# Nanobody variants against a GNAT family N-acetyltransferase

The target, a GNAT family N-acetyltransferase: MTEHESAQQEQGQQQGRGTVRLRRGAAEDAGAVTQVFLASRAAAMPYLPRVHSDEDTLAWITHVVLPDSTVWVAESEQGDVLGFASLEGTELDHLYLRPDVLRRGIGSRLLAQVREASPEELTLHVFQRNTAARAFYERHGFTAVDFNDGSRNEENEPDATYRWVAGG

The starting nanobody (VHH): EVQLVESGGGVVQPGGSLRLSCAASGSYVSLLLMYWYRQAAGIERELIATISSNGIAKYVDSVKGRFTISRDNSENTMYLQMNSLRAEDTGLYYCAAKPPYSSSRSYYWGQGTLVTVSS

Backbone model:
């Protein structure tokens, strides 16, 4: 039987849209989430300085991001983590995908999970030179509400604040 | 959750010295980017010094050469050594911090410690 976890019988055909499953992130995901984080930033934002070691980044994800925020992961049929998002209150702190999966709608699906958890508004920050991410958020109804010169972030890179408000 | 508590403010003569402390508590506070801000009456808070998690310090011109920011990650404490104090250094001094990898403009803030430079 059978299923005491009657959380819906999602088993069946493995041919869901995109073949990707979204679930809540857990402590065991720390290594895979860290690798997605590092790979995505290196590919999308090669101009950023390296401020922290990989070991410190793993420690931060393990002991701060995963315990202190709501995290979703997107995983393949084989259980590989393809992307993740983290939400803290109404702040979307992170949304990252492996570089090799960018054209498959996974980011939109992660953002939809975040919107379910914060259904009235979201705020996020993005580096101004990350034009692909800015275009993605603008397509999803976010509006830039502030720009700054980056003097107050650790990378010293100009960033922007984007906001989404339900009611469309 | 990060909390910051400043101490060490007081009244000092022009030309004198003070050392401010900022005790940080919370998970992995050794990774924070940390700052000193000050606020004189009727003026917006101004950044005066920044220190990275690995100890790289930066200063605004008005304090360069007189103030030294430092941190002791084993005690989770940041310091501001203030020498050659002037009347215009009077104000409320705030400790501030941001988590790693944050482009957010949200800071963690302390409550401030008052420095008065008067003869």
């Amino acid at each position: 039987m059978t299923e005491h976890e009657s959380a819906q019988q999602e088993q069946g055909q493995q041919q869901g849209r995109g073949t990707v499953r979204l679930r809540r992130g857990a402590a065991e995901d720390a290594g895979a989430v860290t690798q997605v984080f590092l790979a995505s930033r290196a590919a999308a934002m090669p101009y950023l300085p390296r401020v922290h070691s990989d070991e410190d980044t793993l420690a931060w994800i393990t002991h701060v991001v995963l315990p202190d925020s709501t995290v979703w992961v997107a995983e393949s049929e084989q259980g590989d983590v393809l992307g993740f998002a983290s939400l803290e209150g109404t702040e979307l702190d992170h949304l990252y995908l492996r570089p090799d999966v960018l054209r498959r709608g996974i980011g939109s699906r992660l953002l939809a999970q975040v919107r379910e958890a914060s259904p009235e508004e979201l705020t996020l920050h993005v580096f101004q030179r990350n034009t692909a991410a800015r275009a993605f958020y603008e397509r999803h109804g976010f509006t830039a509400v502030d720009f700054n010169d980056g003097s107050r972030n650790e990378e010293n890179e100009p960033d922007a604040t984007y906001r989404w408000v339900a009611g469309g | 959750e990060v909390q910051l508590v400043e101490s060490g403010g007081g009244v000092v003569q022009p030309g004198g010295s003070l050392r401010l402390s900022c005790a940080a508590s919370g998970s992995y506070v050794s990774l924070l980017l940390m700052y000193w801000y000050r606020q004189a009456a009727g003026i917006e808070r101004e950044l005066i010094a920044t220190i990275s998690s690995n100890g790289i310090a930066k200063y605004v011109d008005s304090v360069k050469g007189r103030f030294t920011i430092s941190r002791d990650n084993s005690e989770n404490t940041m310091y501001l050594q203030m020498n050659s104090l002037r009347a215009e250094d009077t104000g409320l001094y705030y400790c501030a911090a941001k988590p790693p990898y944050s482009s957010s403009r949200s800071y963690y803030w302390g409550q401030g410690t008052l420095v008065t430079v008067s003869s």

The target site includes a largely helical patch, with Phe37, Thr57, Trp60, His63 and the neighboring loop residue His52. It also takes in a polar loop from Ser151 to Asn156, and strands bearing His125, Phe127, Asp146 and Asp159. The nanobody engages it mainly through its binding loops CDR1 and CDR3. Numbering is sequential along each chain and follows no antibody scheme.

All structures and binding outcomes here are computed, not measured in the lab. Each trial mutates the nanobody, starting from the best design so far, and only predicted improvements are carried forward.

## Trial 1

When Tyr35→Phe and Lys58→Arg are introduced into the starting design, predicted binding improves. In CDR1, losing the hydroxyl trades a hydrogen bond to the backbone of target Arg152 for packing against that residue. In CDR2, arginine rests against target Asn156, which lysine only grazes. Binder Leu31 loses contact with target Trp60. Both mutations are kept, though this trial cannot divide the credit.

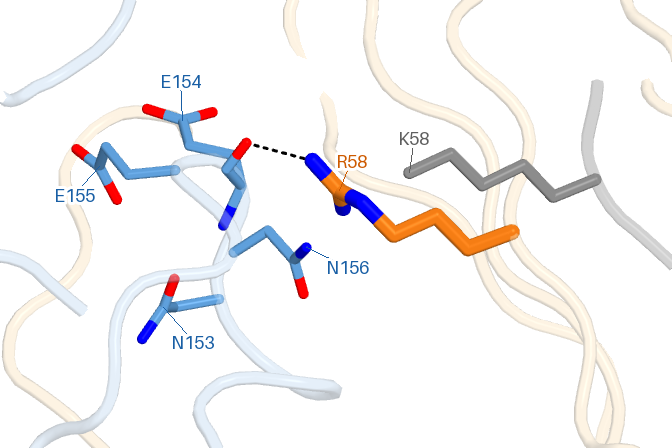
Lys58→Arg beside target residues Asn153 to Asn156, with the old side chain gray, the new one orange and target residues blue. Here and below, any dashes link polar atoms that lie close in one sampled model; a bond that most other predictions lack is treated as absent in the text.

## Trial 2

Next is Ser103→Asp, predicted to make little difference to binding. In the best design so far, this CDR3 serine lies against target Met1 and Asp93. Aspartate instead meets target His125 and Asp159, bringing its negative charge near those of target Glu155 and Asp159. Repulsion may cancel any benefit from the new packing.

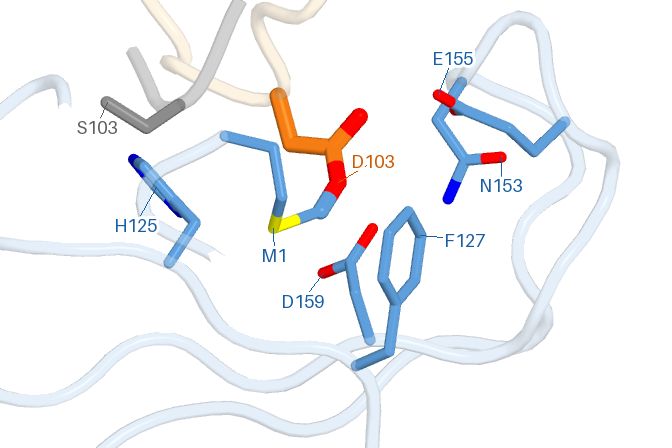
Ser103→Asp with target His125, Glu155 and Asp159, the old binder overlaid on the new pose.

## Trial 3

Once Arg58→Asn is made, the modelled interaction weakens. The shorter CDR2 side chain only skims target Asn156, where arginine packs. This suggests that arginine's reach toward the polar loop is useful.

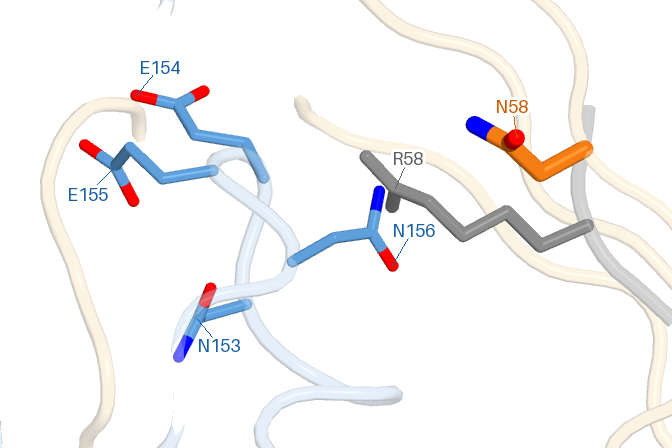
Arg58→Asn beside target residues Asn153 to Asn156.

## Trial 4

The computed verdict on Phe35→Arg is greatly reduced binding. Packing against target Arg152 gives way to a hydrogen bond with the backbone of target Ser151. Binder Lys98 loses its hydrogen bond to target Arg152, and binder Leu33 leaves target Asn153, although contacts form on the helical patch. Another positive charge here probably unsettles the grip on the loop.

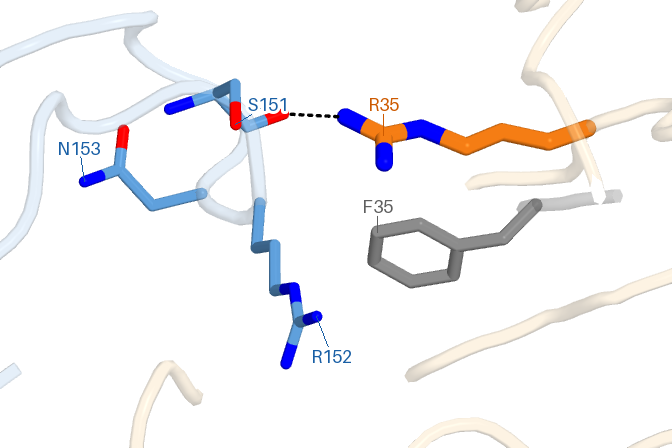
Phe35→Arg with target Ser151, Arg152 and Asn153.

## Trial 5

In the modelled complex, the variant with Tyr28→Ala and Ser103→Pro binds less favorably than the best design so far. In CDR1, tyrosine lies against target Ala59 and His63 and hydrogen-bonds to the latter, whereas alanine merely brushes target Val64. Proline keeps target Met1 and exchanges Asp93 for Phe127 and Asn153, while binder Phe35 loses target Arg152. The missing tyrosine is a plausible cause, but is not tested alone.

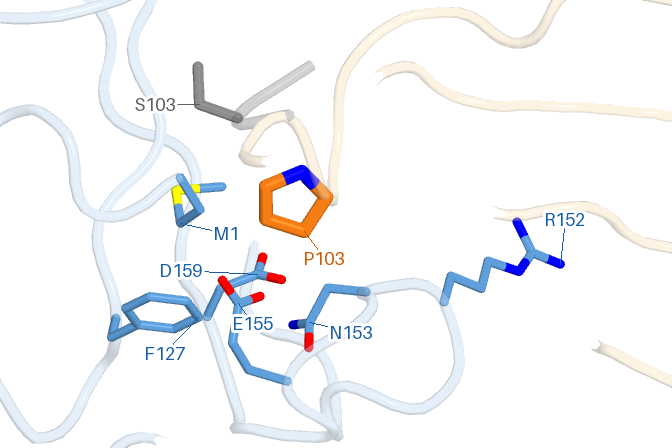
Ser103→Pro with target Met1, Phe127 and Asn153, the old binder overlaid on the new pose.

## Trial 6

When Pro100→Asn is introduced, predicted binding weakens sharply. This CDR3 proline sits against the rings of target His52 and Trp60. The variant cannot be placed reliably, so its contacts are unknown. Proline may supply both a nonpolar surface and a restrained backbone that asparagine lacks.

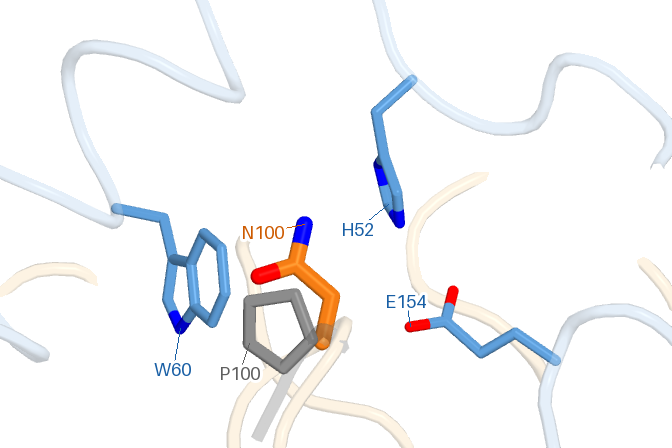
Pro100→Asn with target His52, Trp60 and Glu154.

## Trial 7

For Ser103→Leu, the prediction is enhanced binding. Leaving serine's partners, target Met1 and Asp93, leucine settles against target His125, Val126, Phe127, Asn153 and Asp159. A branched nonpolar side chain seems to cover these strands well, without aspartate's charge penalty. Binder framework residue Leu47 also gains contact with target Arg152. The mutation is kept.

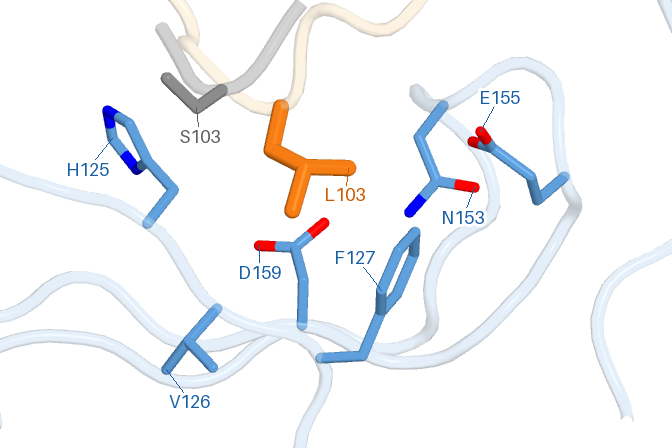
Ser103→Leu with target His125, Val126 and Phe127, the old binder overlaid on the new pose.

## Trial 8

Once Phe35→Glu is made, the predicted interaction is undermined. Glutamate might seem a natural partner for target Arg152, yet it makes only marginal contact where phenylalanine packs. Binder Leu33 loses target Asn153, while binder Ser104 gains target His125. An aromatic face apparently serves better here than an opposite charge.

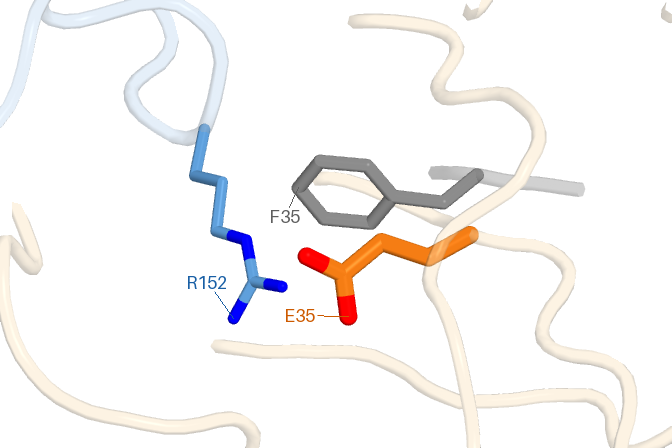
Phe35→Glu beside target Arg152.

## Trial 9

The verdict on Leu33→Pro with Ser104→Thr is much weaker predicted binding. In CDR1, leucine contacts target Asn153 and Glu154, but proline retains only Glu154, and binder Tyr28 loses target Ala59. In CDR3, threonine makes fuller contact with target His125 than serine does. Proline may distort the CDR1 backbone, though the two effects cannot be separated.

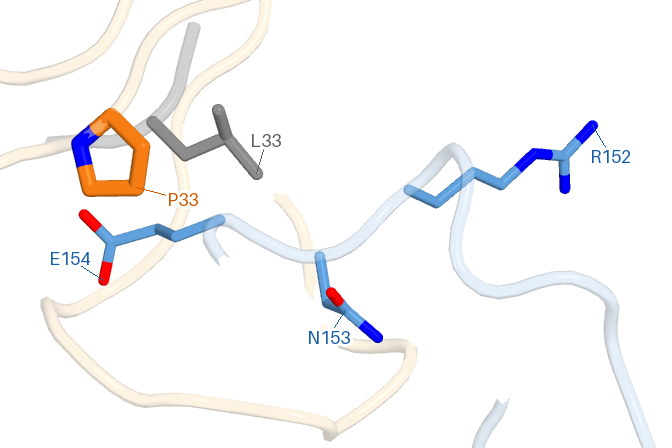
Leu33→Pro with target Arg152, Asn153 and Glu154.

## Trial 10

In the computed complex, the variant with Leu31→Gly and Leu33→Asp binds far less favorably. Glycine gives up CDR1's contact with target Asp56, and aspartate replaces packing on the polar loop with a like charge near target Glu154. Binder Phe35, Tyr37 and Leu47 all lose their hold on target Arg152. Lost nonpolar surface and repulsion could both contribute.

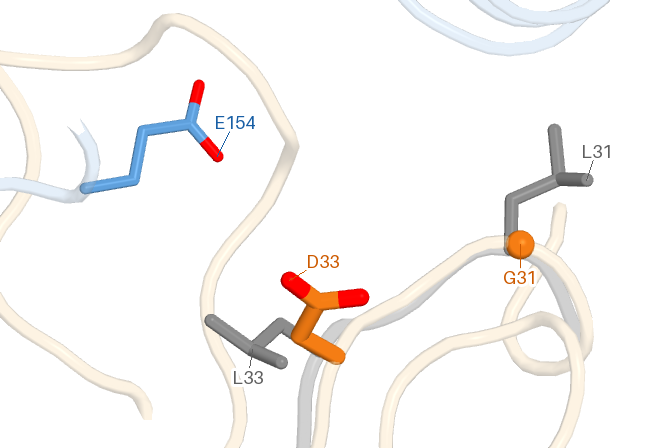
Leu33→Asp and Leu31→Gly with target Glu154, the old binder overlaid on the new pose.

## Trial 11

When Pro100→Glu enters the best design so far, predicted binding falls steeply. Glutamate still contacts target His52 and Trp60 and adds a backbone hydrogen bond to Trp60, while binder Ser104 bonds to target Glu91. However, binder Tyr28, Leu31 and Tyr37 lose contacts with target Ala59, Asp56 and Arg152, respectively. Proline's rigidity may therefore support the wider interface.

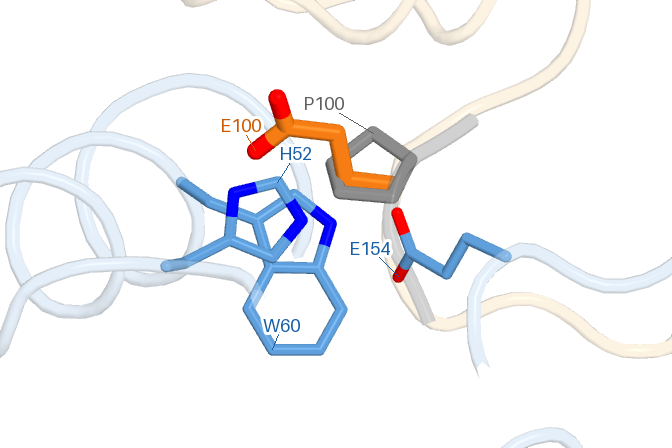
Pro100→Glu with target His52, Trp60 and Glu154.

## Trial 12

Next comes Tyr107→Gly, with essentially no predicted effect on binding. This CDR3 tyrosine only grazes target Arg152, and glycine makes no consistent contact. Even a large side chain can apparently be spared when it lies at the margin.

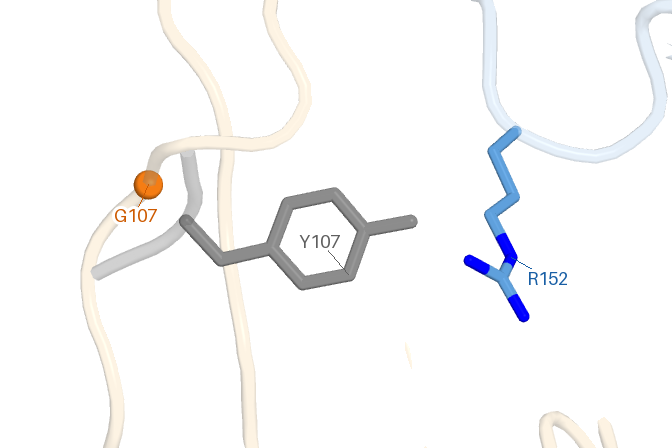
Tyr107→Gly beside target Arg152.

## Trial 13

Once Tyr101→Arg and Ser102→Asp are made, the modelled interaction is severely weakened. In CDR3, Tyr101 nestles among target Phe37, Arg41, His52, Thr57 and Trp60. It hydrogen-bonds to target Thr57 and, through its backbone, to target Glu154, whereas binder Ser102 scarcely reaches target Asn153. The variant has no dependable placement. Swapping the ring for a positive charge near target Arg41 is a likely problem, but the aspartate may contribute.

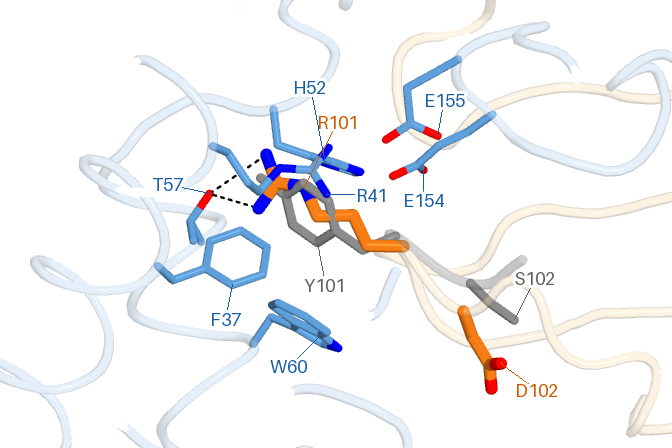
Tyr101→Arg and Ser102→Asp with target Phe37, Arg41, His52, Thr57 and Trp60.

## Trial 14

The computed verdict on Leu33→Phe with Asn54→Asp is improved binding. Phenylalanine keeps leucine's contacts with target Asn153 and Glu154 and adds Arg152. In CDR2, position 54 remains peripheral, near target Val51. Binder Leu103 gains a backbone hydrogen bond to target His125, and binder Arg105 a salt bridge to target Asp159, while binder Arg58 loses a hydrogen bond to target Asn153. The broader ring plausibly helps, though neither mutation is isolated. Both are kept.

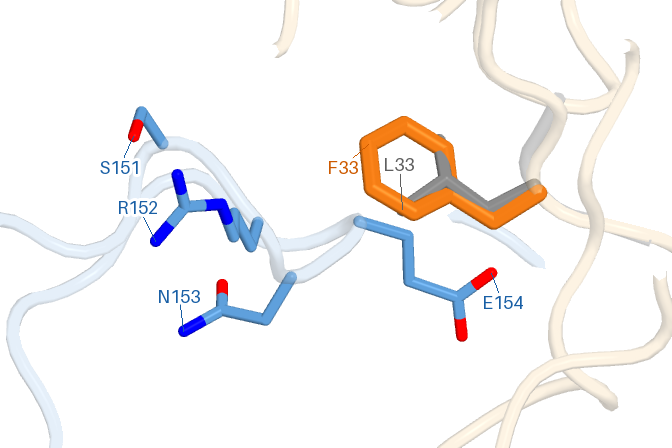
Leu33→Phe beside target residues Ser151 to Glu154.

## Trial 15

As modelled, the variant with Phe35→Tyr and Tyr101→Trp binds less favorably. Binder Tyr35 keeps its packing and hydrogen-bonds to the backbone of target Arg152, but binder Lys98 loses its own bond there. Binder Arg58 regains its bond to target Asn153. Tryptophan occupies the helical patch, yet lacks tyrosine's contact with target Arg41 and hydrogen bond to target Thr57. Either mutation could explain the decline.

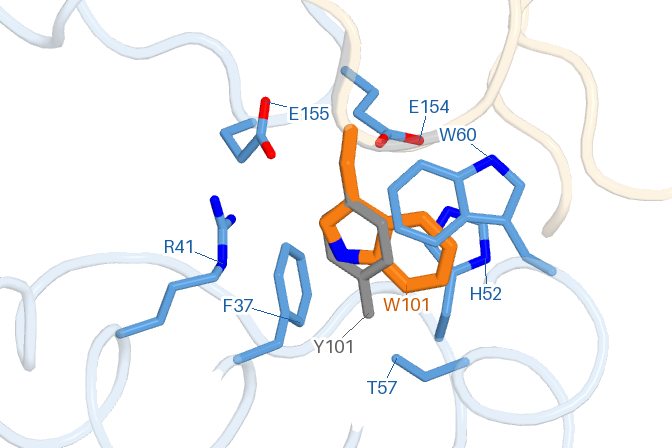
Tyr101→Trp with target Phe37, Arg41, His52, Thr57 and Trp60.

## Trial 16

When Tyr101→Lys and Leu103→Gln are introduced, predicted binding is greatly weakened. No reliable bound arrangement emerges. Flexible, polar side chains replace both the ring on the target's helical patch and the leucine on its strands, probably costing CDR3 much of its packing.

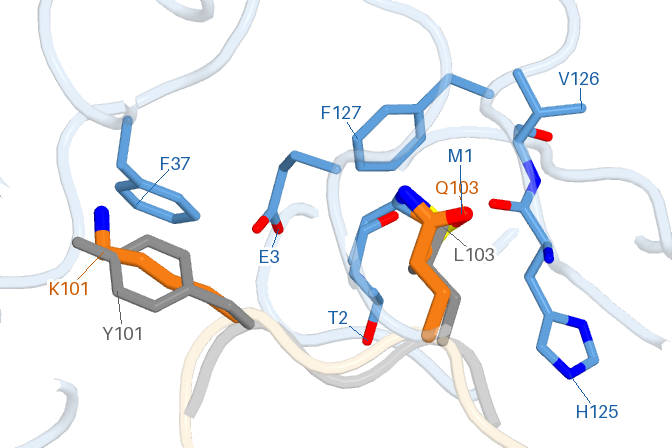
Tyr101→Lys and Leu103→Gln with target Met1, Phe37, His125 and Phe127.

## Trial 17

For Arg105→Gly, the prediction is roughly unchanged binding, so arginine stays. Its salt bridges from CDR3 to target Asp146 and Asp159 vanish, leaving glycine faintly touching target His125. The contacts do not explain this tolerance, although surface salt bridges often gain little over interactions with water.

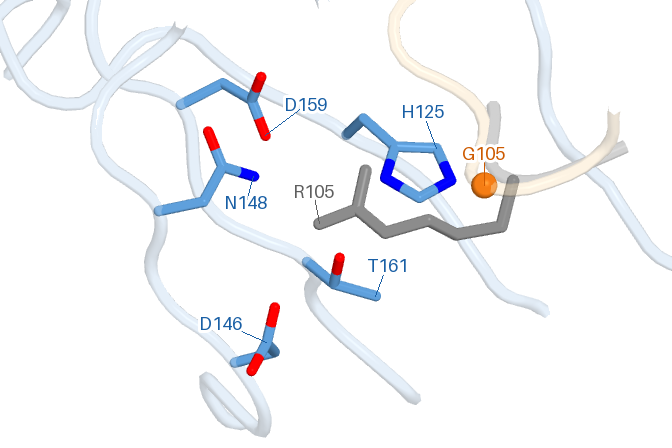
Arg105→Gly with target His125, Asp146 and Asp159.

## Trial 18

Once Pro100→Glu is made again, now alongside binder Phe33 and Asp54, the predicted interaction weakens, though less severely than in trial 11. Packing against target His52 and Trp60 persists, and the hydrogen bonds to target Trp60 and Glu91 reappear. These contacts do not account for the loss, which may reflect a more flexible backbone.

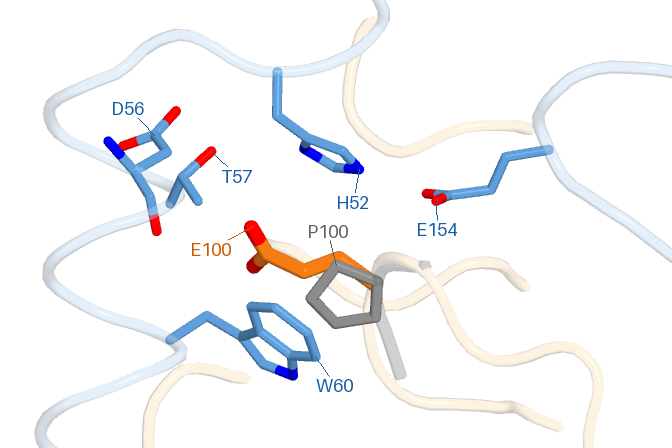
Pro100→Glu with target His52, Asp56, Thr57 and Trp60.

## The best design

The best design is that of trial 14, carrying Leu33→Phe, Tyr35→Phe, Asn54→Asp, Lys58→Arg and Ser103→Leu. Its predicted binding is far better than the starting design's, and its interface is modelled with confidence.

Its sequence: EVQLVESGGGVVQPGGSLRLSCAASGSYVSLLFMFWYRQAAGIERELIATISSDGIARYVDSVKGRFTISRDNSENTMYLQMNSLRAEDTGLYYCAAKPPYSLSRSYYWGQGTLVTVSS

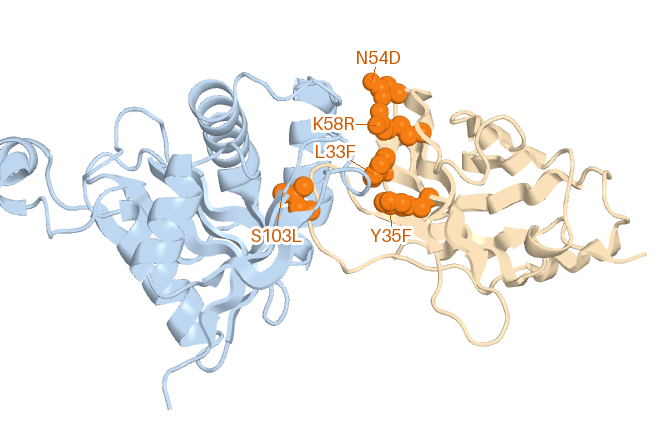
The whole final complex, with the target pale blue, the binder pale orange and side chains that differ from the start as orange spheres.

## What this target wants from a binder

Against the target's helical patch, the predictions favor binder Pro100 and Tyr101, a rigid residue followed by a ring that can hydrogen-bond to target Thr57. Binder Tyr28 adds packing and a hydrogen bond at target His63. The evidence for both tyrosines comes from paired mutations. On the strands, the predictions favor a nonpolar side chain at binder position 103, with leucine the best tried.

Around the target's Arg152 loop, they favor phenylalanine at binder position 35, a long arginine at 58 and, less certainly, phenylalanine at 33. Binder Tyr37, Leu47 and Lys98 also hold target Arg152, but are not varied.

The predictions argue against either charge at binder position 35 and against replacing Pro100 with a flexible polar residue. Paired mutations also caution against proline or aspartate at 33 and a positive charge at 101. Binder positions 105 and 107 each tolerate glycine, so the predictions favor protecting the packed contacts ahead of these side chains.